Engineer: The target is tetratricopeptide repeat protein 9B, possibly just one domain of it: PESREIQKAVEFKAEGNRCYKEKKFREAIGKYHRALLQLKGVQGRAGAGSPEQSPPGPGRRPLSEEQLRLVESTEVECYDSL

The starting antibody Fv is: VH: QVQLQESGPGLVKPSETLSLTCTVSGFSIDIALWHWVRQAPGKGLEWLGVIAAGEPAEYNTPFTSRLTISVDTSKNQFSLKLSSVTAADTAVYYCARLPTIDGAHWGQGTLVTVSS VL: EIVLTQSPDFQSVTPKEKVTITCRASQSVSILLHWYQQKPDQSPKLLIKHASTLQSGIPSRFSGSGSGTDFTLTINSLEAEDAATYYCQQFRLFIGTFGQGTKLEIK

This is the structural model for those sequences.
């Protein structure tokens, strides 16, 4: 399953976009900032992430290619909005 | 047109606090990330930190104990304070809005010299 | 802790030739790498954002490529006005880093 932090980042970005469309710009920036903080947490765990020598187990696995692309696109979109 | 302009004293004595302000015009400070960058004479660019209005600043690691960045939304300004300066802190200081969909914007830079 | 290492540090170049500058990141920065040009006594000017997006007003002889850790800035037909120092820069997850710079001079 998708990392909880990545899911929250996508949700915060969507909330930021809604705020932006409603012209609530300070709130939108806060949501985008929260999205980026979630992604920063993922990068810290992914950077400390065990090498492939650790068997895949419950609650511990490297980010999938799909998850990495989602993190990448979310981060880029947040910076373009800030 | 977005413009950024640094201001502050050009000469600071060692051990004192370097204090600079960036005035933003043509754009609301509330809706972007704002950066400080410096460049020692003859050297490369060094990123110092970033802030968004209403959020805590993030700092380059060597500066976390000496650097404070803050925003004054009523004046559309953000500021830098660097405490306990030495000659190594002599540099041109830039404020900037780094790349967004609208590109990047830099102030013209201000030289701050740390000298007795 | 992302270090950006540029190559070369310095290059003397004949006009109209192709110039290539590289930037290598110590860990992946995705496409979040930007290129700046700086002339003496001037502020840096953004040339390329997100590895390959040419900025408005920048001549088309400039281009960028790469993702992850290896990035390239290319000047396809060098003009005399391109003499400057070039920097790569990343800003992932609220922490920024610049490369050490590449100075280009005209022969």
């Amino acid at each position: 399953p998708e990392s909880r932090e990545i899911q929250k980042a996508v949700e915060f970005k969507a909330e930021g976009n809604r705020c932006y469309k409603e012209k609530k710009f300070r709130e939108a920036i806060g949501k985008y900032h929260r999205a980026l903080l979630q992604l920063k947490g993922v990068q810290g765990r992914a950077g400390a992430g065990s090498p492939e020598q650790s068997p895949p187990g419950p609650g511990r696995r490297p980010l999938s290619e799909e998850q990495l692309r989602l993190v990448e696109s979310t981060e880029v979109e947040c910076y373009d909005s800030l | 047109q977005v413009q950024l302009q640094e201001s502050g004293p050009g000469l600071v004595k060692p051990s004192e606090t370097l204090s600079l302000t960036c005035t933003v015009s043509g754009f609301s400070i509330d809706i972007a990330l704002w950066h400080w960058v410096r460049q020692a004479p003859g050297k490369g660019l060094e990123w110092l930190g970033v802030i968004a209005a209403g959020e805590p600043a993030e700092y380059n690691t060597p500066f976390t104990s000496r650097l404070t960045i803050s925003v004054d939304t009523s004046k559309n300004q953000f500021s830098l304070k660097l405490s306990s300066v030495t000659a190594a802190d002599t540099a041109v200081y830039y404020c900037a809005r780094l790349p967004t969909i609208d590109g990047a914007h830099w102030g013209q830079g201000t030289l701050v010299t740390v000298s007795s | 802790e992302i270090v950006l290492t540029q190559s070369p540090d310095f290059q003397s170049v004949t006009p109209k030739e192709k110039v290539t500058i590289t930037c290598r990141a110590s860990q992946s920065v995705s496409i979040l790498l930007h290129w700046y040009q700086q002339k003496p006594d001037q502020s840096p000017k953004l040339l390329i954002k997100h590895a390959s997006t040419l900025q408005s007003g920048i001549p088309s002889r400039f281009s960028g490529s790469g993702s992850g850790t290896d990035f390239t800035l290319t000047i396809n037909s060098l003009e005399a006005e391109d003499a400057a120092t070039y920097y790569c820069q990343q800003f992932r997850l609220f922490i920024g880093t610049f490369g050490q710079g590449t100075k280009l001079e005209i022969k």

How does it sit?

Analyst: Every structure and outcome here comes from comparing computed predictions, with nothing measured. H: and L: mark the heavy and light chains, each numbered sequentially, and unprefixed residues are the target's.

The site is mostly helical. The light chain covers E75, V76 and Y79, with salt bridges from L:R92 to E75 and L:K49 to D80. The heavy chain rests against F25, I29 and L82, and pairs acidic side chains with R26, R34 and K40.

Engineer: In CDR-H3, H:I101 only grazes D80. In the model, does I to R at position H:101 tighten or loosen the complex?

Analyst: Neither; the modelled complex is about as tight, so the parent, our best design so far, stays. Arginine lies against D80 and forms backbone hydrogen bonds with it, to no evident benefit.

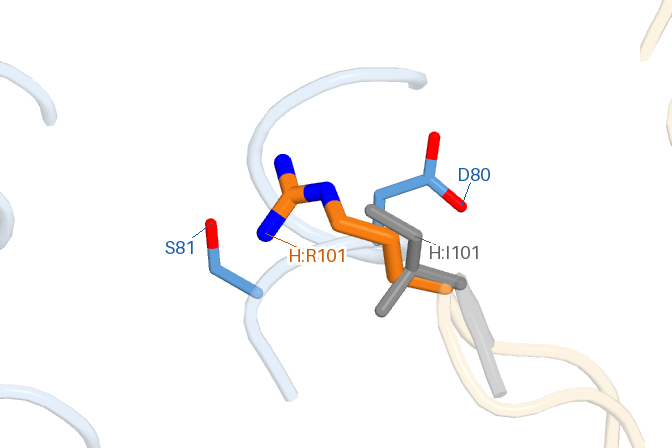
I to R at position H:101 is shown with D80 and S81, the old side chain gray, the new one orange and target residues blue. Only one of the repeated predictions is pictured each time, with dashes for its possible hydrogen bonds; some don't hold up in repeat predictions, and the text doesn't count them.

Engineer: H:E58 in CDR-H2 forms a salt bridge with K40. Describe the predicted effect of E to W at position H:58.

Analyst: None. Tryptophan leans on K40, and L:L93 gains a backbone hydrogen bond to that lysine. These may just offset the lost charge pair.

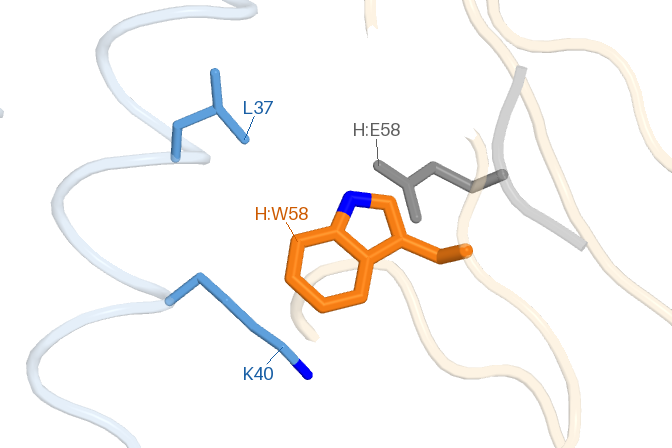
E to W at position H:58 is shown with L37 and K40.

Engineer: H:L98 in CDR-H3 has no lasting target contact. Could L to F at position H:98 weaken the interaction?

Analyst: Unlikely; predicted binding stays similar. Phenylalanine doesn't engage the target either. Among other shifts, D80 trades its salt bridge with L:K49 for a hydrogen bond with L:H50.

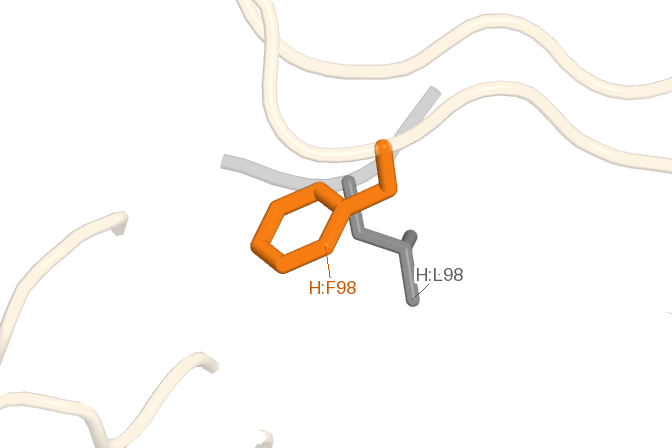
L to F at position H:98 is shown with no target residue near enough to draw.

Engineer: H:G54 in CDR-H2 brushes R26. Is the variant with G to P at position H:54 going to bind worse?

Analyst: No, about equally in the prediction. Proline makes no consistent contact, and the loop seems to tolerate its stiffness. The starting design remains the parent.

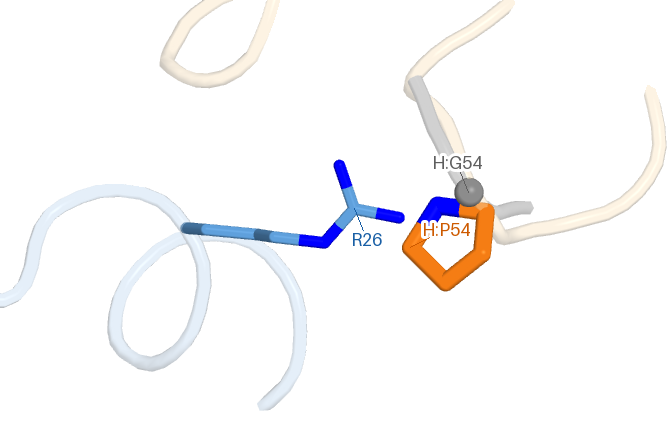
G to P at position H:54 is shown with R26.

Engineer: L:L93 in CDR-L3 touches L39, K40, Q43 and E75, with backbone hydrogen bonds to E75 and Y79. True or false: L to D at position L:93 makes a weaker binder.

Analyst: False, it is predicted to bind more strongly and becomes the parent. Aspartate keeps the K40 contact and Y79 bond but sits near the like-charged E75, so its own contacts don't explain the gain. Elsewhere, H:L33 and H:I101 gain backbone hydrogen bonds to L82 and D80, respectively, suggesting that the heavy chain settles in better.

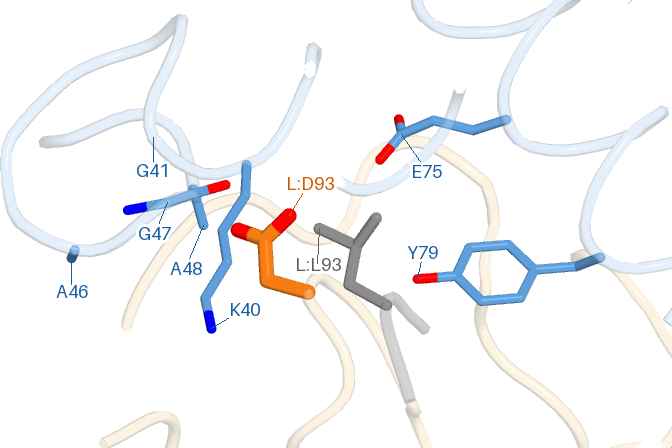
L to D at position L:93 is shown with neighbors including K40, E75 and Y79.

Engineer: In this parent, L:S30 in CDR-L1 just reaches E72 and E75. What happens to binding with S to I at position L:30?

Analyst: Predicted binding gets weaker, so serine stays. Isoleucine presses on E72, E75 and V76, while L:I31 loses E72 and L:L32 loses E75. A bulky, greasy group among these acids may displace its neighbors.

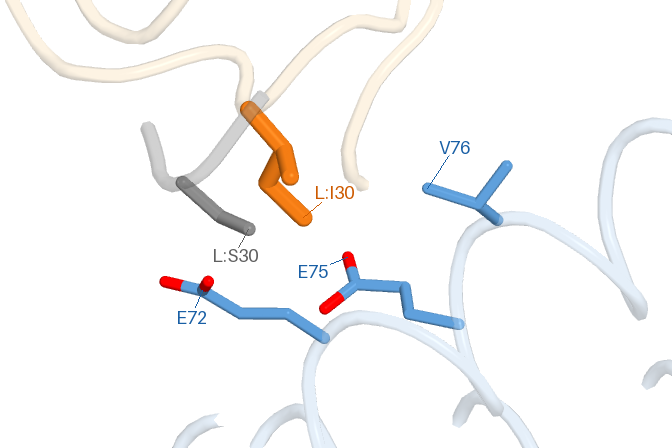
S to I at position L:30 is shown with E72, E75 and V76.

Engineer: H:I101 now rests on D80 and has backbone hydrogen bonds with it. On this parent, does I to R at position H:101 tighten or loosen the complex?

Analyst: It tightens the modelled complex, and the swap is kept. Arginine preserves the D80 contacts and adds a hydrogen bond to S81. The same swap is neutral on the starting design, so L:D93 may position the interface to allow that extra bond.

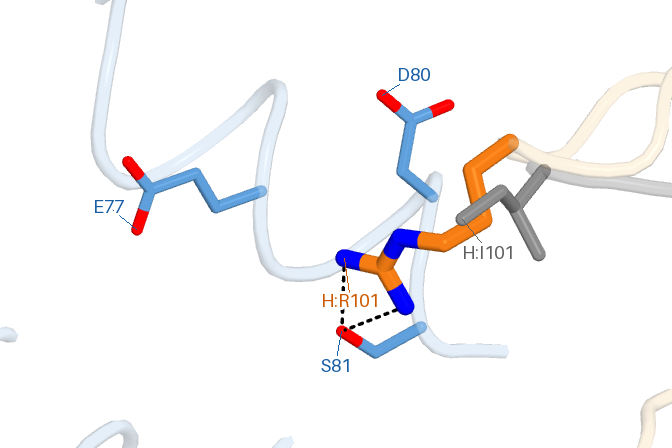
I to R at position H:101 is shown with E77, D80 and S81.

Engineer: H:D30 in CDR-H1 now only skims F25, R26 and I29. What is the predicted consequence of D to N at position H:30?

Analyst: None. Asparagine rests against R26. With no salt bridge here in this parent, removing the charge probably costs little. Aspartate stays.

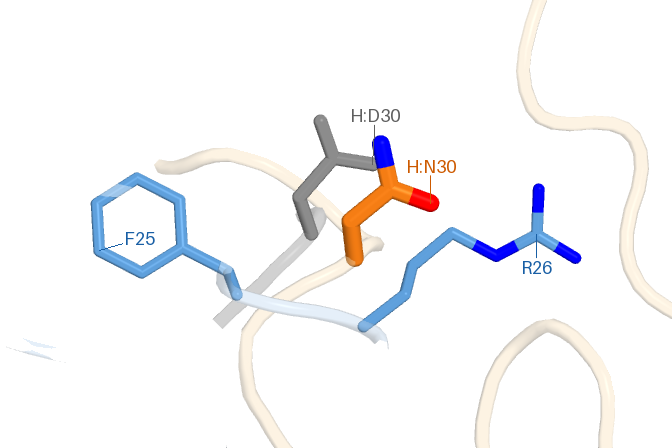
D to N at position H:30 is shown with F25 and R26.

Engineer: Next door, H:I31 lies against F25. Could I to L at position H:31 weaken the interaction?

Analyst: Unlikely; it is expected to stay similar, and the parent stands. Leucine touches F25 too, as seems reasonable for an equally large hydrophobic side chain.

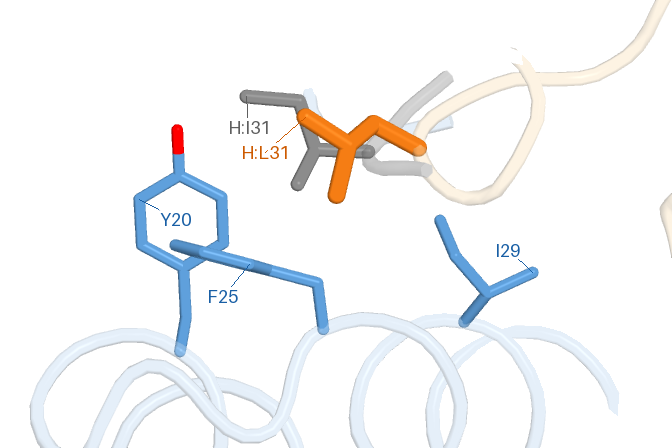
I to L at position H:31 is shown with Y20, F25 and I29.

Engineer: L:R92 in CDR-L3 has a salt bridge to E75 and a hydrogen bond to Q43. Will the variant with R to H at position L:92 bind worse?

Analyst: Yes, worse in the model, so arginine stays. Histidine hydrogen-bonds to E75, but the salt bridge and the Q43 bond are gone. Being shorter and mostly neutral, it probably cannot serve both partners.

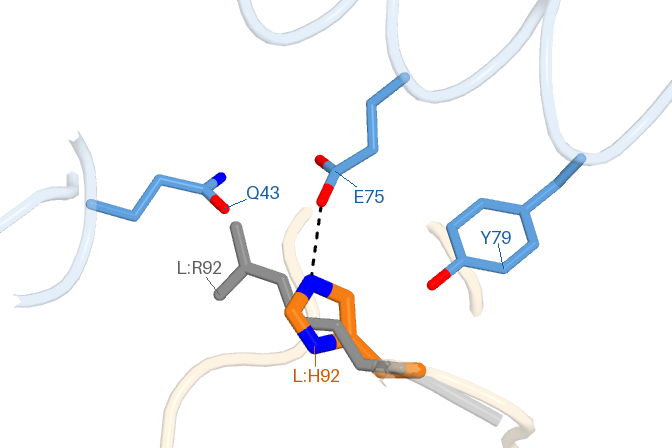
R to H at position L:92 is shown with Q43, E75 and Y79.

Engineer: H:L33 in CDR-H1 sits against L82, their backbones hydrogen-bonded. True or false: L to E at position H:33 makes a weaker binder.

Analyst: False, computed binding strengthens, and this variant becomes the parent. Glutamate keeps both L82 interactions and adds a hydrogen bond to the target's histidine H33. Leucine's side chain cannot accept such a bond, which likely explains the gain.

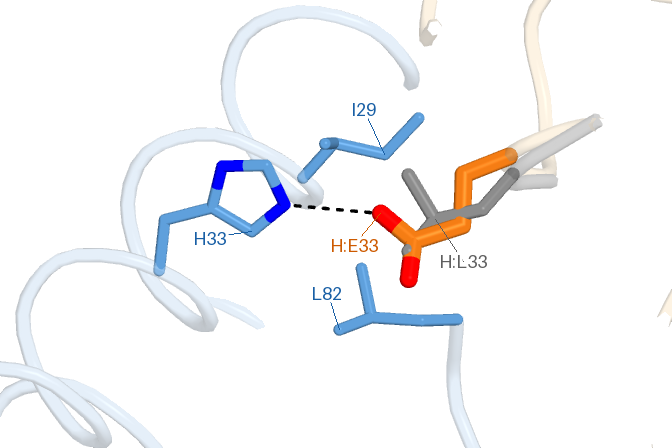
L to E at position H:33 is shown with the target's I29, H33 and L82.

Engineer: L:S28 in CDR-L1 makes no stable contact. What happens if we go with S to T at position L:28?

Analyst: Nothing really; predicted binding is roughly unchanged, and serine stays. Threonine just brushes Q43, probably too peripheral to matter. A salt bridge from H:E55 to R34 and a contact from L:F94 to L37 bring no clear advantage.

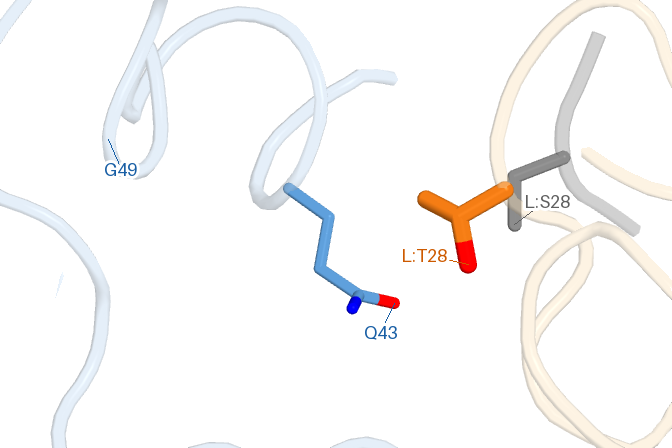
S to T at position L:28 is shown with Q43 and G49.

Engineer: Back in CDR-H1, H:I31 still touches F25. Does I to A at position H:31 tighten or loosen the complex?

Analyst: It tightens the predicted complex, and alanine is carried forward. It nestles against both Y20 and F25 and makes a backbone hydrogen bond to Y20. Since leucine makes no difference here, smaller size plausibly allows a closer approach. Across the interface, R45 forms a salt bridge with L:D93, though it also meets the like-charged L:R92.

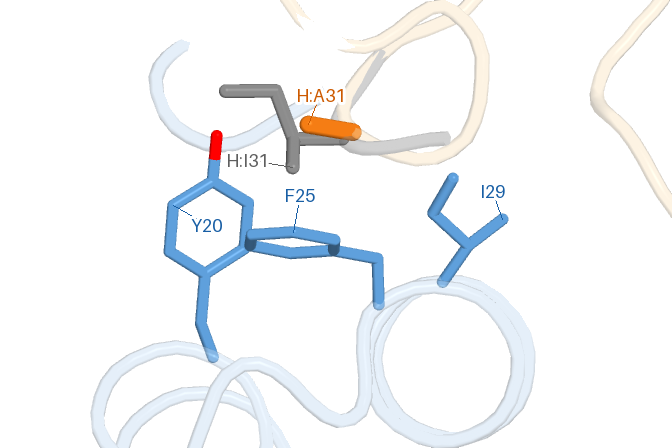
I to A at position H:31 is shown with Y20, F25 and I29.

Engineer: L:L32 in CDR-L1 lies across E75, V76 and Y79. Give me a verdict on the predicted effect of L to R at position L:32.

Analyst: Decline. It is a large one, so leucine stays. Arginine still touches E75 and Y79 and forms a salt bridge with E75, but it loses V76, while L:R92 loses Q43 and R45. It may both spoil a hydrophobic fit and compete with L:R92 for the same acid.

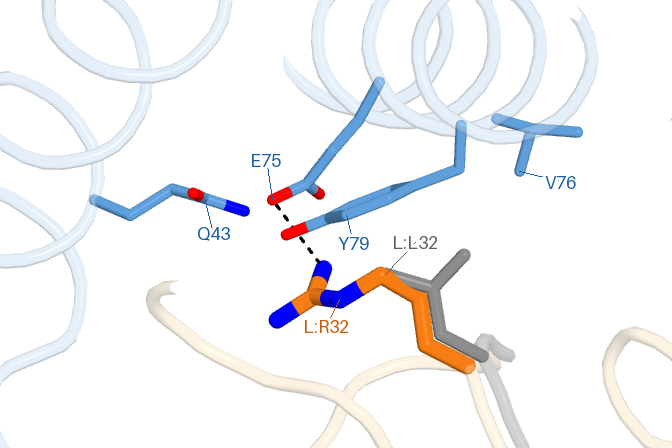
L to R at position L:32 is shown with Q43, E75, V76 and Y79.

Engineer: H:D30 in CDR-H1 now touches F25 and has a salt bridge to R26. Could D to P at position H:30 weaken the interaction?

Analyst: Yes, the model says it likely does, so aspartate stays. Proline keeps F25 but not the salt bridge, and R26 also parts from H:A53 and the framework's H:T73. Asparagine, tolerated on an earlier parent, still touches R26, so losing hold of that residue may matter more than charge alone.

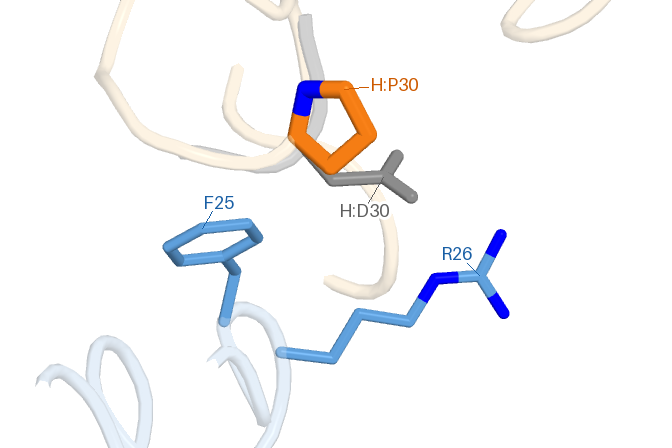
D to P at position H:30 is shown with F25 and R26.

Engineer: Which variant ranks best overall?

Analyst: The one combining L:D93, H:R101, H:E33 and H:A31. It is predicted to bind far better than the start, with a confidently modelled interface: VH: QVQLQESGPGLVKPSETLSLTCTVSGFSIDAAEWHWVRQAPGKGLEWLGVIAAGEPAEYNTPFTSRLTISVDTSKNQFSLKLSSVTAADTAVYYCARLPTRDGAHWGQGTLVTVSS VL: EIVLTQSPDFQSVTPKEKVTITCRASQSVSILLHWYQQKPDQSPKLLIKHASTLQSGIPSRFSGSGSGTDFTLTINSLEAEDAATYYCQQFRDFIGTFGQGTKLEIK

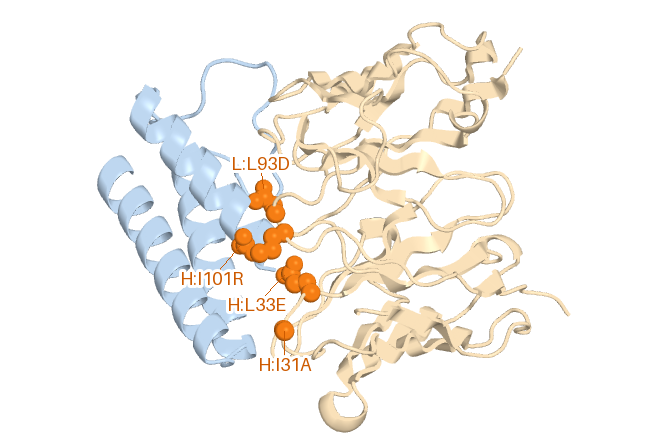
The whole final complex is shown with the target pale blue, the binder pale orange and side chains that differ from the start as orange spheres.

Engineer: What does this target want from a binder?

Analyst: On the light chain, the predictions favor hydrophobic cover for V76 and Y79, supplied by L:I31, L:L32 and L:F94. Beside it, they favor a long, positive side chain at L:92 for E75 and Q43, and aspartate at L:93 near K40 and R45.

On the heavy chain, they favor a small residue at H:31 against Y20 and F25, a hydrogen-bond acceptor at H:33 for the target's histidine, and a polar residue at H:30 that keeps R26 engaged. Arginine at H:101 helps once L:D93 is present, reaching S81 while backbone bonds hold D80.

They disfavor isoleucine at L:30, arginine at L:32, histidine at L:92 and proline at H:30. A new contact, even a salt bridge, can come with weaker predicted binding when neighboring contacts are lost.